Shaping a minibinder against the mRNA interferase HigB

Target sequence: MRVISKKALLDFIKRHPGARSALLTWYSLAQACLAYGYNDLKQTFAGVDYVPPQYTVFDVGGNRFRIVAAIHYNRQSIFVRHVMTHAEYDLWTRKNLNS

Starting binder, 94 residues: QSEAERRKRRRARSAIYFYKEEKREFRKFVRDVERLRRQLARSGGDDEELREELADRLRDEAIYADFLAAAREDYEQIREQYPDDPELRRLLLQ

This is the structural model for those sequences.
Amino acid sequence: MRVISKKALLDFIKRHPGARSALLTWYSLAQACLAYGYNDLKQTFAGVDYVPPQYTVFDVGGNRFRIVAAIHYNRQSIFVRHVMTHAEYDLWTRKNLNS
Amino acid sequence: QSEAERRKRRRARSAIYFYKEEKREFRKFVRDVERLRRQLARSGGDDEELREELADRLRDEAIYADFLAAAREDYEQIREQYPDDPELRRLLLQ
Repeated sequence: MRVISKKALLDFIKRHPGARSALLTWYSLAQACLAYGYNDLKQTFAGVDYVPPQYTVFDVGGNRFRIVAAIHYNRQSIFVRHVMTHAEYDLWTRKNLNS
Repeated sequence: QSEAERRKRRRARSAIYFYKEEKREFRKFVRDVERLRRQLARSGGDDEELREELADRLRDEAIYADFLAAAREDYEQIREQYPDDPELRRLLLQ
């Protein structure tokens, strides 16, 4: 699938250099992945959850990091919204999803 | 109202927030494309690396615009379904 954009990953890596290997591995898997729904993603990604209303969240680097994405399956496109540590993700969910 | 109706309204609110967030992100994306256009113009149009980067970003912009249009259709359906809901109307006007 097309990942939009790699810049979001690179910007996070600048703040968290230890994430580089895990995030670039995720990027390669995402580019090679052909998925037509959430269940297809689970065949490629061990740690992936659907988070209402329309987010897909990837566990990356043994649960150290989270990628929050919006996925447009009929265009085969993954929009990276946030790249976060686990702690940042917990704060984000409290502010944005728990209402 | 019933509990089922309250759940339905919460889902409607979440879809409105999602659309508004995606619209904000799209505007940032468009500004970045405009910035690249200005940068290429300042170089006289002969920086091939900038030209290729701009072409990629324009392709991504077209894909993003299509995704946003789908999200907008969901938003418009919510707006039609709940025309007199004051809480949803407030969110829709923001």

The site on HigB comprises the strand residues Arg2, Ile4, Tyr55, Ala70, Ile71, His72, Ser77, Phe79 and Arg81, with Pro53, Gln54 and Arg75 in loops. All structures and binding effects here are model predictions, so experiments might show something different. Every mutation is made in the binder, and each round is compared with the running best. Initially that is the starting design, which cannot be placed on HigB with confidence.

Round 1. With p.Glu21Asp + p.Ile63Lys, predicted binding is reduced. The mutations shorten an acid in helix 1 and put a positive charge at a hydrophobic position in helix 2. Neither design docks reliably, so contacts cannot explain the loss.

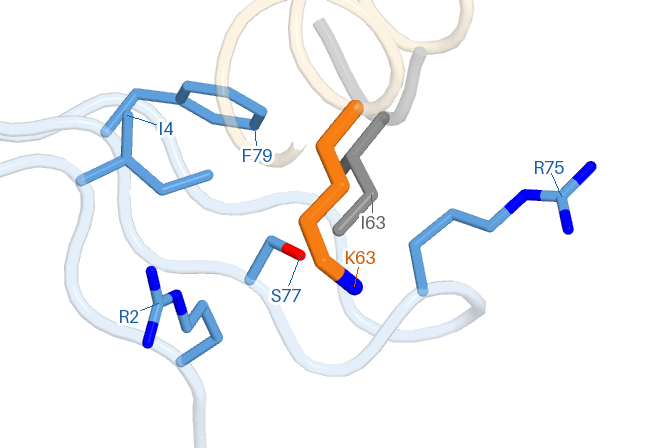
Binder p.Ile63Lys near target Arg2, Ile4, Arg75 and Phe79, with the old side chain gray, the new one orange and target residues blue. Only one of the repeated predictions is pictured each time, with dashes for its possible hydrogen bonds; the text goes by what most predictions agree on, which may be fewer bonds.

Round 2. The set p.Glu21Lys + p.Glu25Val + p.Asp60Glu + p.Asp66Asn is expected to hurt. It makes the binder less negative, plausibly a drawback facing an arginine-rich site, but the pose is too uncertain to confirm this.

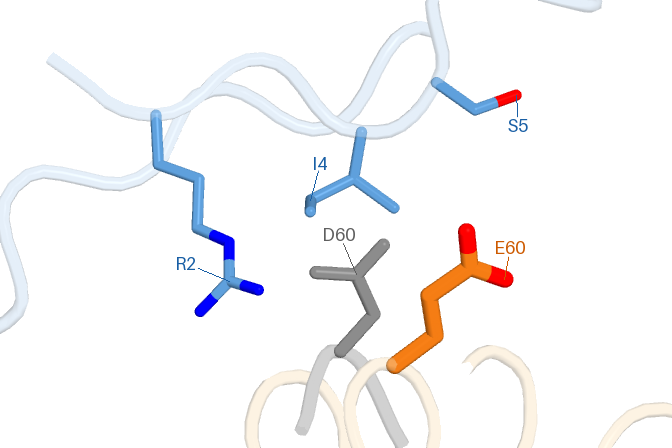
Binder p.Asp60Glu with target Arg2, Ile4 and Ser5.

Round 3. After p.Glu22Trp + p.Asp60Trp + p.Ile63Ser + p.Asp66Asn, predicted binding is about unchanged. Large aromatic rings bring no dependable pose, and a tie between undocked designs says little about these positions. The starting design stays.

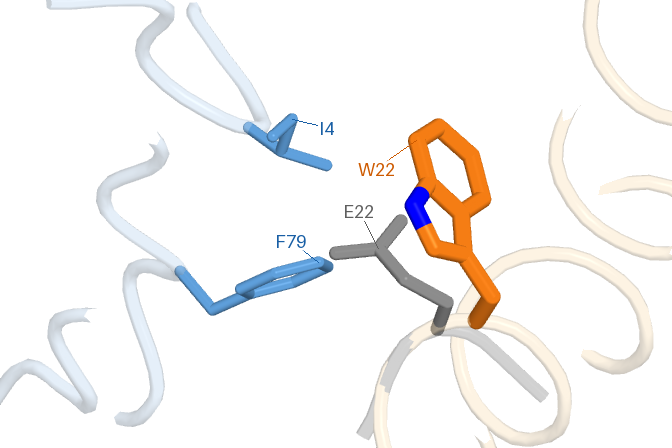
Binder p.Glu22Trp with target Ile4 and Phe79, the old binder laid onto the new pose.

Round 4. The variant p.Phe18Tyr + p.Asp60Glu + p.Tyr64Trp + p.Asp66Glu underperforms in silico. Each mutation enlarges a side chain while keeping its general character. There is still no trustworthy interface from which to read a cause.

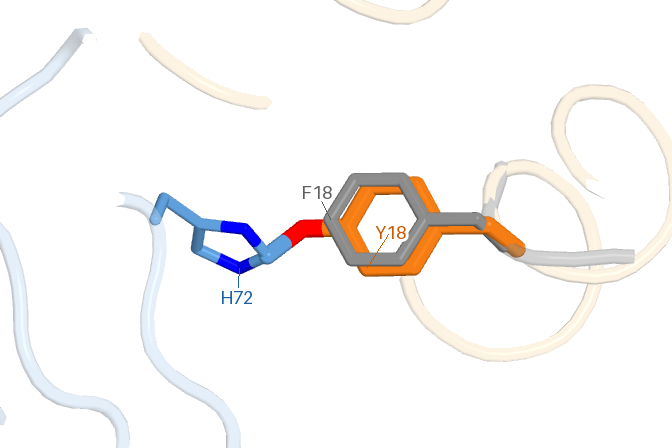
Binder p.Phe18Tyr with target His72, the old binder laid onto the new pose.

Round 5. Predicted affinity increases with p.Lys8Glu + p.Phe67Tyr + p.Ala71Leu + p.Asp74Gln, giving a new running best and the first confident pose. In helix 2, Tyr67 rests against the target's Ala70, His72 and Phe79, a patch suited to an aromatic ring. Binder Gln74 hydrogen-bonds to target Gln54, which Leu71 only grazes, while Glu8 makes no lasting contact. The helix 2 changes seem the likelier contributors, though none is tested alone.

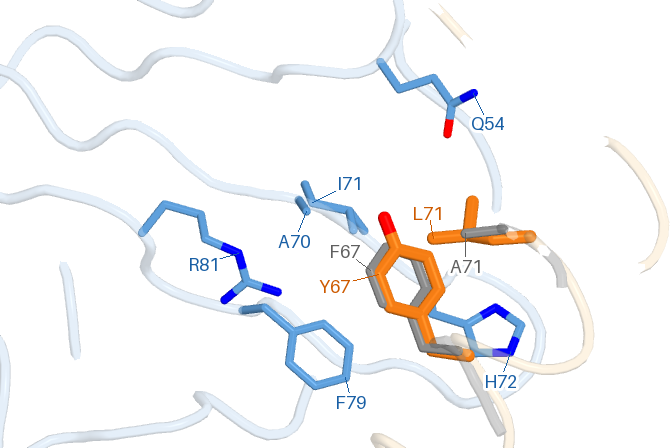
Binder p.Phe67Tyr + p.Ala71Leu with target Gln54, Ala70, His72 and Phe79.

Round 6. The single mutation p.Arg59Asp is predicted to be harmless, with no clear benefit. In helix 2, Arg59 lies against the target's Arg2 despite their like charges, whereas the shorter Asp hardly reaches it. Lost packing may cancel the relief from repulsion. Arg59 is retained.

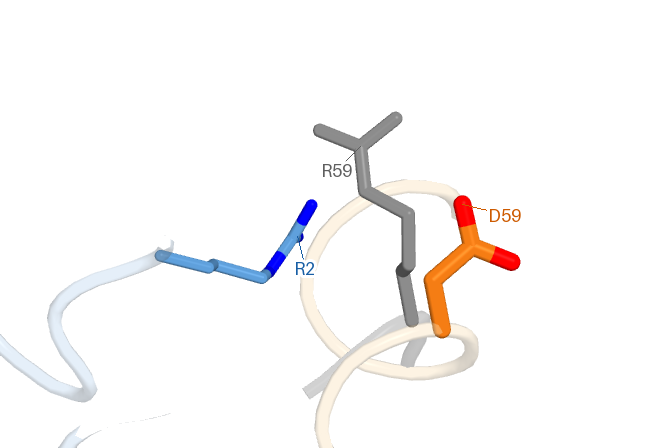
Binder p.Arg59Asp with target Arg2.

Round 7. With p.Ala15Gln, predicted binding is improved, and the mutation is kept. Ala15 in helix 1 has no stable contact, but the longer Gln reaches the target's loop residue Gln54, packing against it and forming a hydrogen bond. Amides pair well because each can both donate and accept. Binder Tyr64 also gains contact with target Arg81. Here the gain belongs to one mutation.

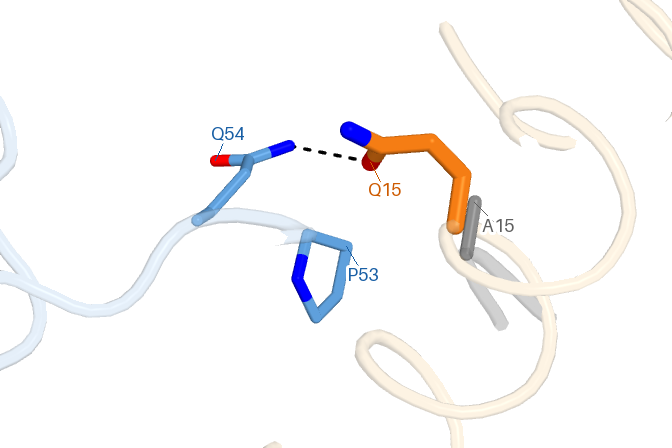
Binder p.Ala15Gln with target Pro53 and Gln54.

Round 8. The pair p.Arg57Gly + p.Ala62Glu is predicted to be helpful and joins the running best. In helix 2, Gly57 removes an arginine that sat against the target's similarly charged Lys7. Glu62 forms a salt bridge with target Arg75, where Ala offered nothing. Better charge matching probably outweighs the loss of binder Ile63's contact with target Ile4, although we cannot divide the credit.

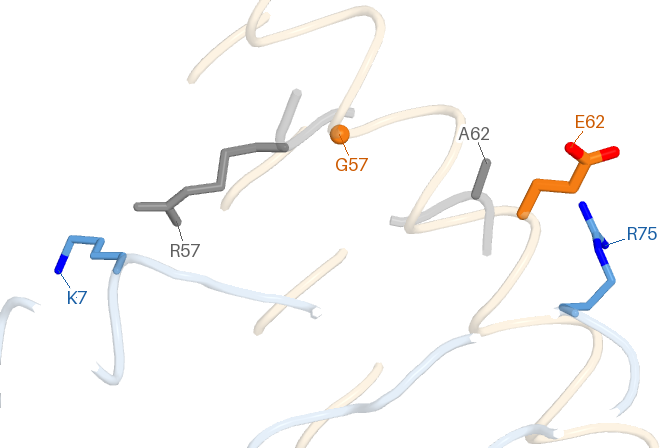
Binder p.Ala62Glu + p.Arg57Gly with target Lys7 and Arg75.

Round 9. Predicted affinity decreases sharply with p.Gln15Ile + p.Glu22Tyr + p.Glu62Gln + p.Tyr64Val, and the pose becomes unreliable. In the running best, Glu22 and Glu62 form salt bridges with the target's Arg81 and Arg75. Gln15 lies against target Pro53 and Gln54, and Tyr64 touches target Phe79 and hydrogen-bonds to Arg81. Removing so many polar partners together probably explains the collapse.

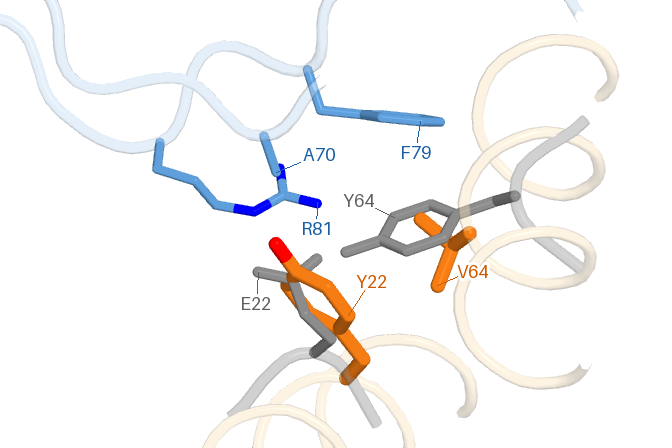
Binder p.Glu22Tyr + p.Tyr64Val with target Ala70, Phe79 and Arg81, the variant laid onto the earlier design's pose.

Round 10. The combination p.Phe18Trp + p.Glu25Asn + p.Asp56Ala + p.Asp60Leu is expected to hurt badly, and it leaves no credible pose. Beforehand, Asp56 and Asp60 both form salt bridges with target Arg2, which Ala and Leu cannot do. Phe18 nestles against target Pro53, Gln54 and Tyr55, where Trp may be too bulky, and Glu25 touches target Arg81. No single culprit is isolated.

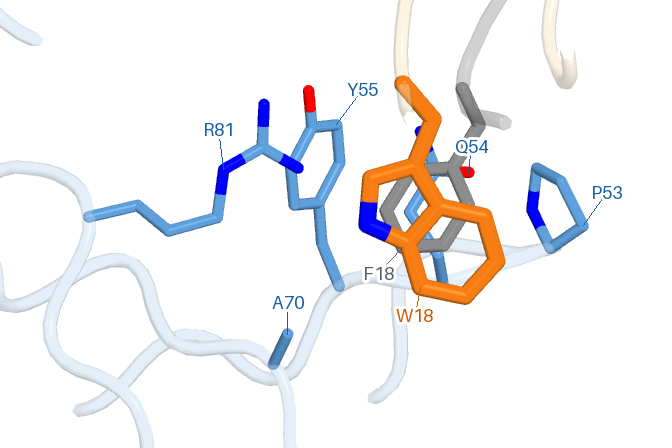
Binder p.Phe18Trp with target Pro53, Gln54, Tyr55 and Arg81.

Round 11. The variant p.Ser14Ala + p.Tyr64Arg outperforms the running best in silico and replaces it. Ala14 keeps Ser's contact with target Pro53 and is a better helix former. Arg64 still touches target Phe79, but trades a hydrogen bond to Arg81 for a nearby like charge, which hardly explains a gain. The benefit may arise in helix 1, where Phe18 and Glu21 now contact target Arg81, and Glu21 hydrogen-bonds to target Tyr55.

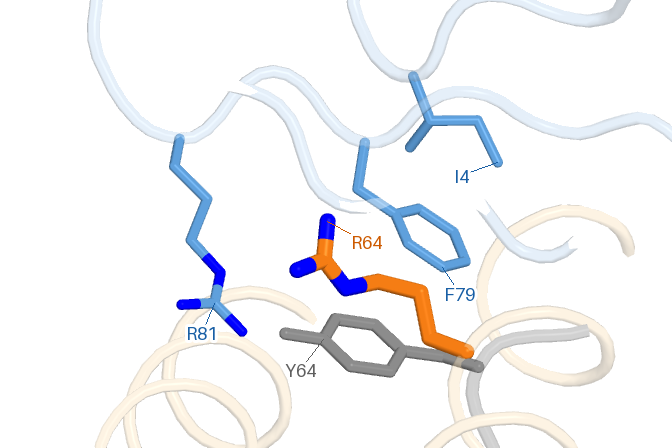
Binder p.Tyr64Arg with target Ile4, Phe79 and Arg81.

Round 12. Predicted binding is improved by p.Leu36Val + p.Arg64Ala + p.Glu73Arg, all carried forward. Positions 36 and 73 make no steady target contact before or after. Ala64 still meets target Phe79 without placing a positive charge beside Arg81, a plausible source of the gain. Binder Glu25 now forms a salt bridge with that arginine, and Phe29 reaches target Phe79. Meanwhile the binder loses the contacts of Ala14 with Pro53, Phe18 with Arg81 and Glu21 with Tyr55.

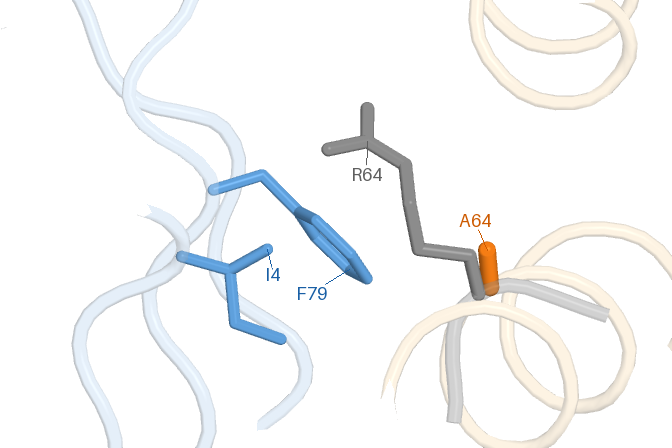
Binder p.Arg64Ala with target Ile4 and Phe79.

Round 13. With p.Gln1Met + p.Lys20His + p.Ala70Ser, predicted binding is essentially unchanged, and the set is dropped. Binder positions 1 and 20 do not engage HigB, and the new Ser70 merely brushes target His72, apparently too lightly to matter.

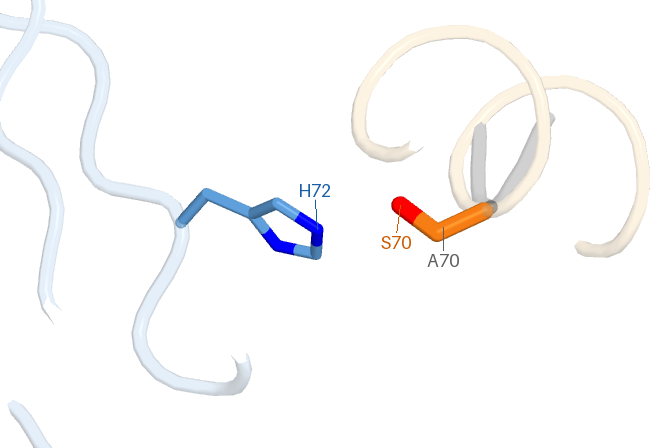
Binder p.Ala70Ser with target His72.

Round 14. The mutation p.Val33Thr is predicted to be harmless but offers no advantage, so Val stays. These similarly shaped side chains in helix 1 both lack a steady target contact, which fits the neutral result.

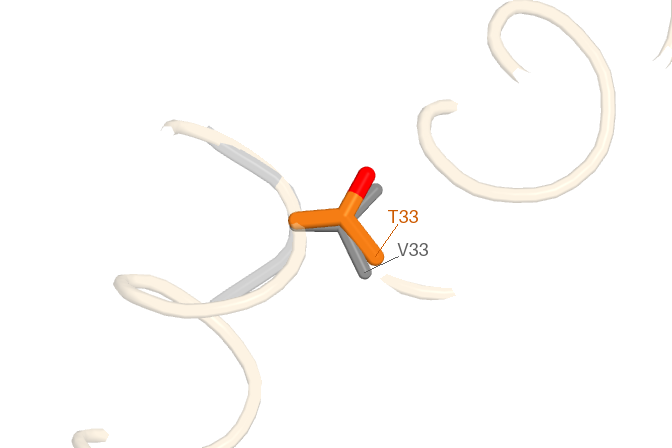
Binder p.Val33Thr, with no target residue close enough to draw.

Round 15. Predicted affinity decreases with p.Glu22Pro + p.Glu25Phe. Both salt bridges from these positions to target Arg81 disappear, and proline may also distort helix 1. Phe25 leans on target Phe79 and Arg81, but the pose shifts and binder Phe18 leaves target Tyr55. Binder Arg13 now touches target Ser99, while Tyr17 meets target Pro53 and hydrogen-bonds to the backbone of Asn96. These additions apparently fail to compensate.

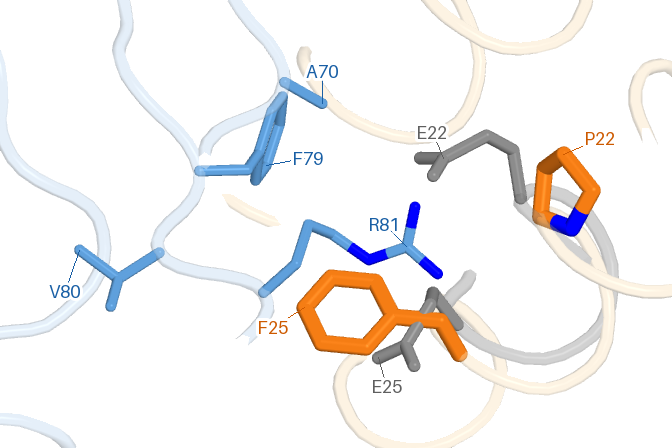
Binder p.Glu25Phe + p.Glu22Pro with target Ala70, Phe79, Val80 and Arg81.

Round 16. The set p.Lys23Arg + p.Glu25Asn + p.Phe29Ala + p.Ala70Ser is expected to help and is adopted. Asn25 stays against target Arg81 without the salt bridge, and Ala29 gives up Phe's packing on target Ile4 and Phe79. Arg23 has no steady contact, and Ser70 only skims target His72. These local changes do not explain the gain. The binder may simply seat better, since Ala14 regains target Pro53 and Asp56 regains its salt bridge with target Arg2. The presence of Asn25 here also suggests it was not the main problem in round 10.

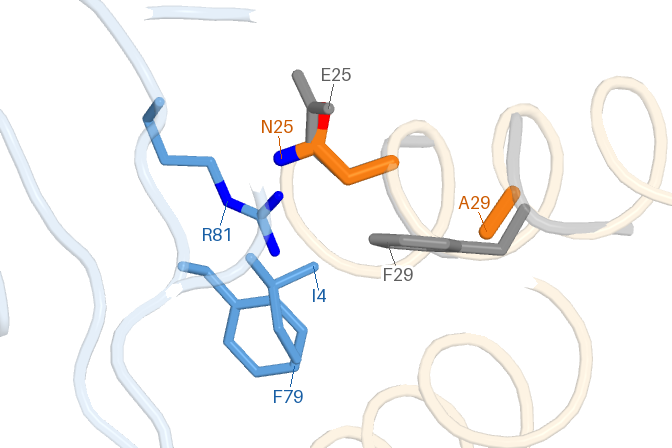
Binder p.Glu25Asn + p.Phe29Ala with target Ile4, Phe79 and Arg81.

The overall best is the round 16 design, which accumulates the mutations of rounds 5, 7, 8, 11, 12 and 16. It has a confident interface and far better predicted binding than the start.

Final binder: QSEAERRERRRARAQIYFYKEERRNFRKAVRDVERVRRQLARSGGDDEELREELADGLRDEEIAADYLASLRRQYEQIREQYPDDPELRRLLLQ

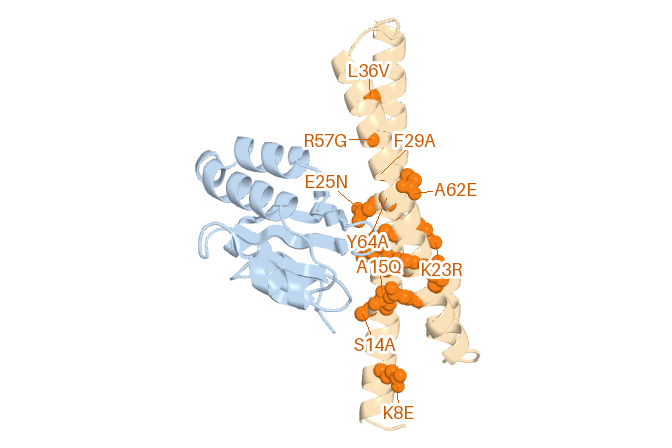
The final complex, with the target pale blue, the binder pale orange and side chains that differ from the start as orange spheres.

The predictions favor a binder that meets HigB's arginines with acids: Asp56 and Asp60 for Arg2, Glu62 for Arg75, and Glu22 for Arg81. They favor nonpolar packing across the target's strands, with binder Ile63 on Ile4 and Phe79, a small Ala64 on Phe79, and the ring of Tyr67 on Ala70, His72 and Phe79. Binder Asp66 adds a hydrogen bond to that histidine. Around the target's Pro53, Gln54 and Tyr55, the favored arrangement is a small residue at binder position 14, a hydrogen-bonding Gln at 15 and Phe at 18. Of these choices, only Gln15 is supported by a mutation made alone.

The predictions argue against stripping away the acids that pair with the arginines, and more tentatively against proline at position 22 or Trp at 18. Positive charge beside target Lys7 or Arg81 seems best avoided, although binder Arg59 is tolerated beside Arg2. Not every contact needs keeping: a neutral Asn suffices at position 25, and the best design does without a ring at 29 or 64.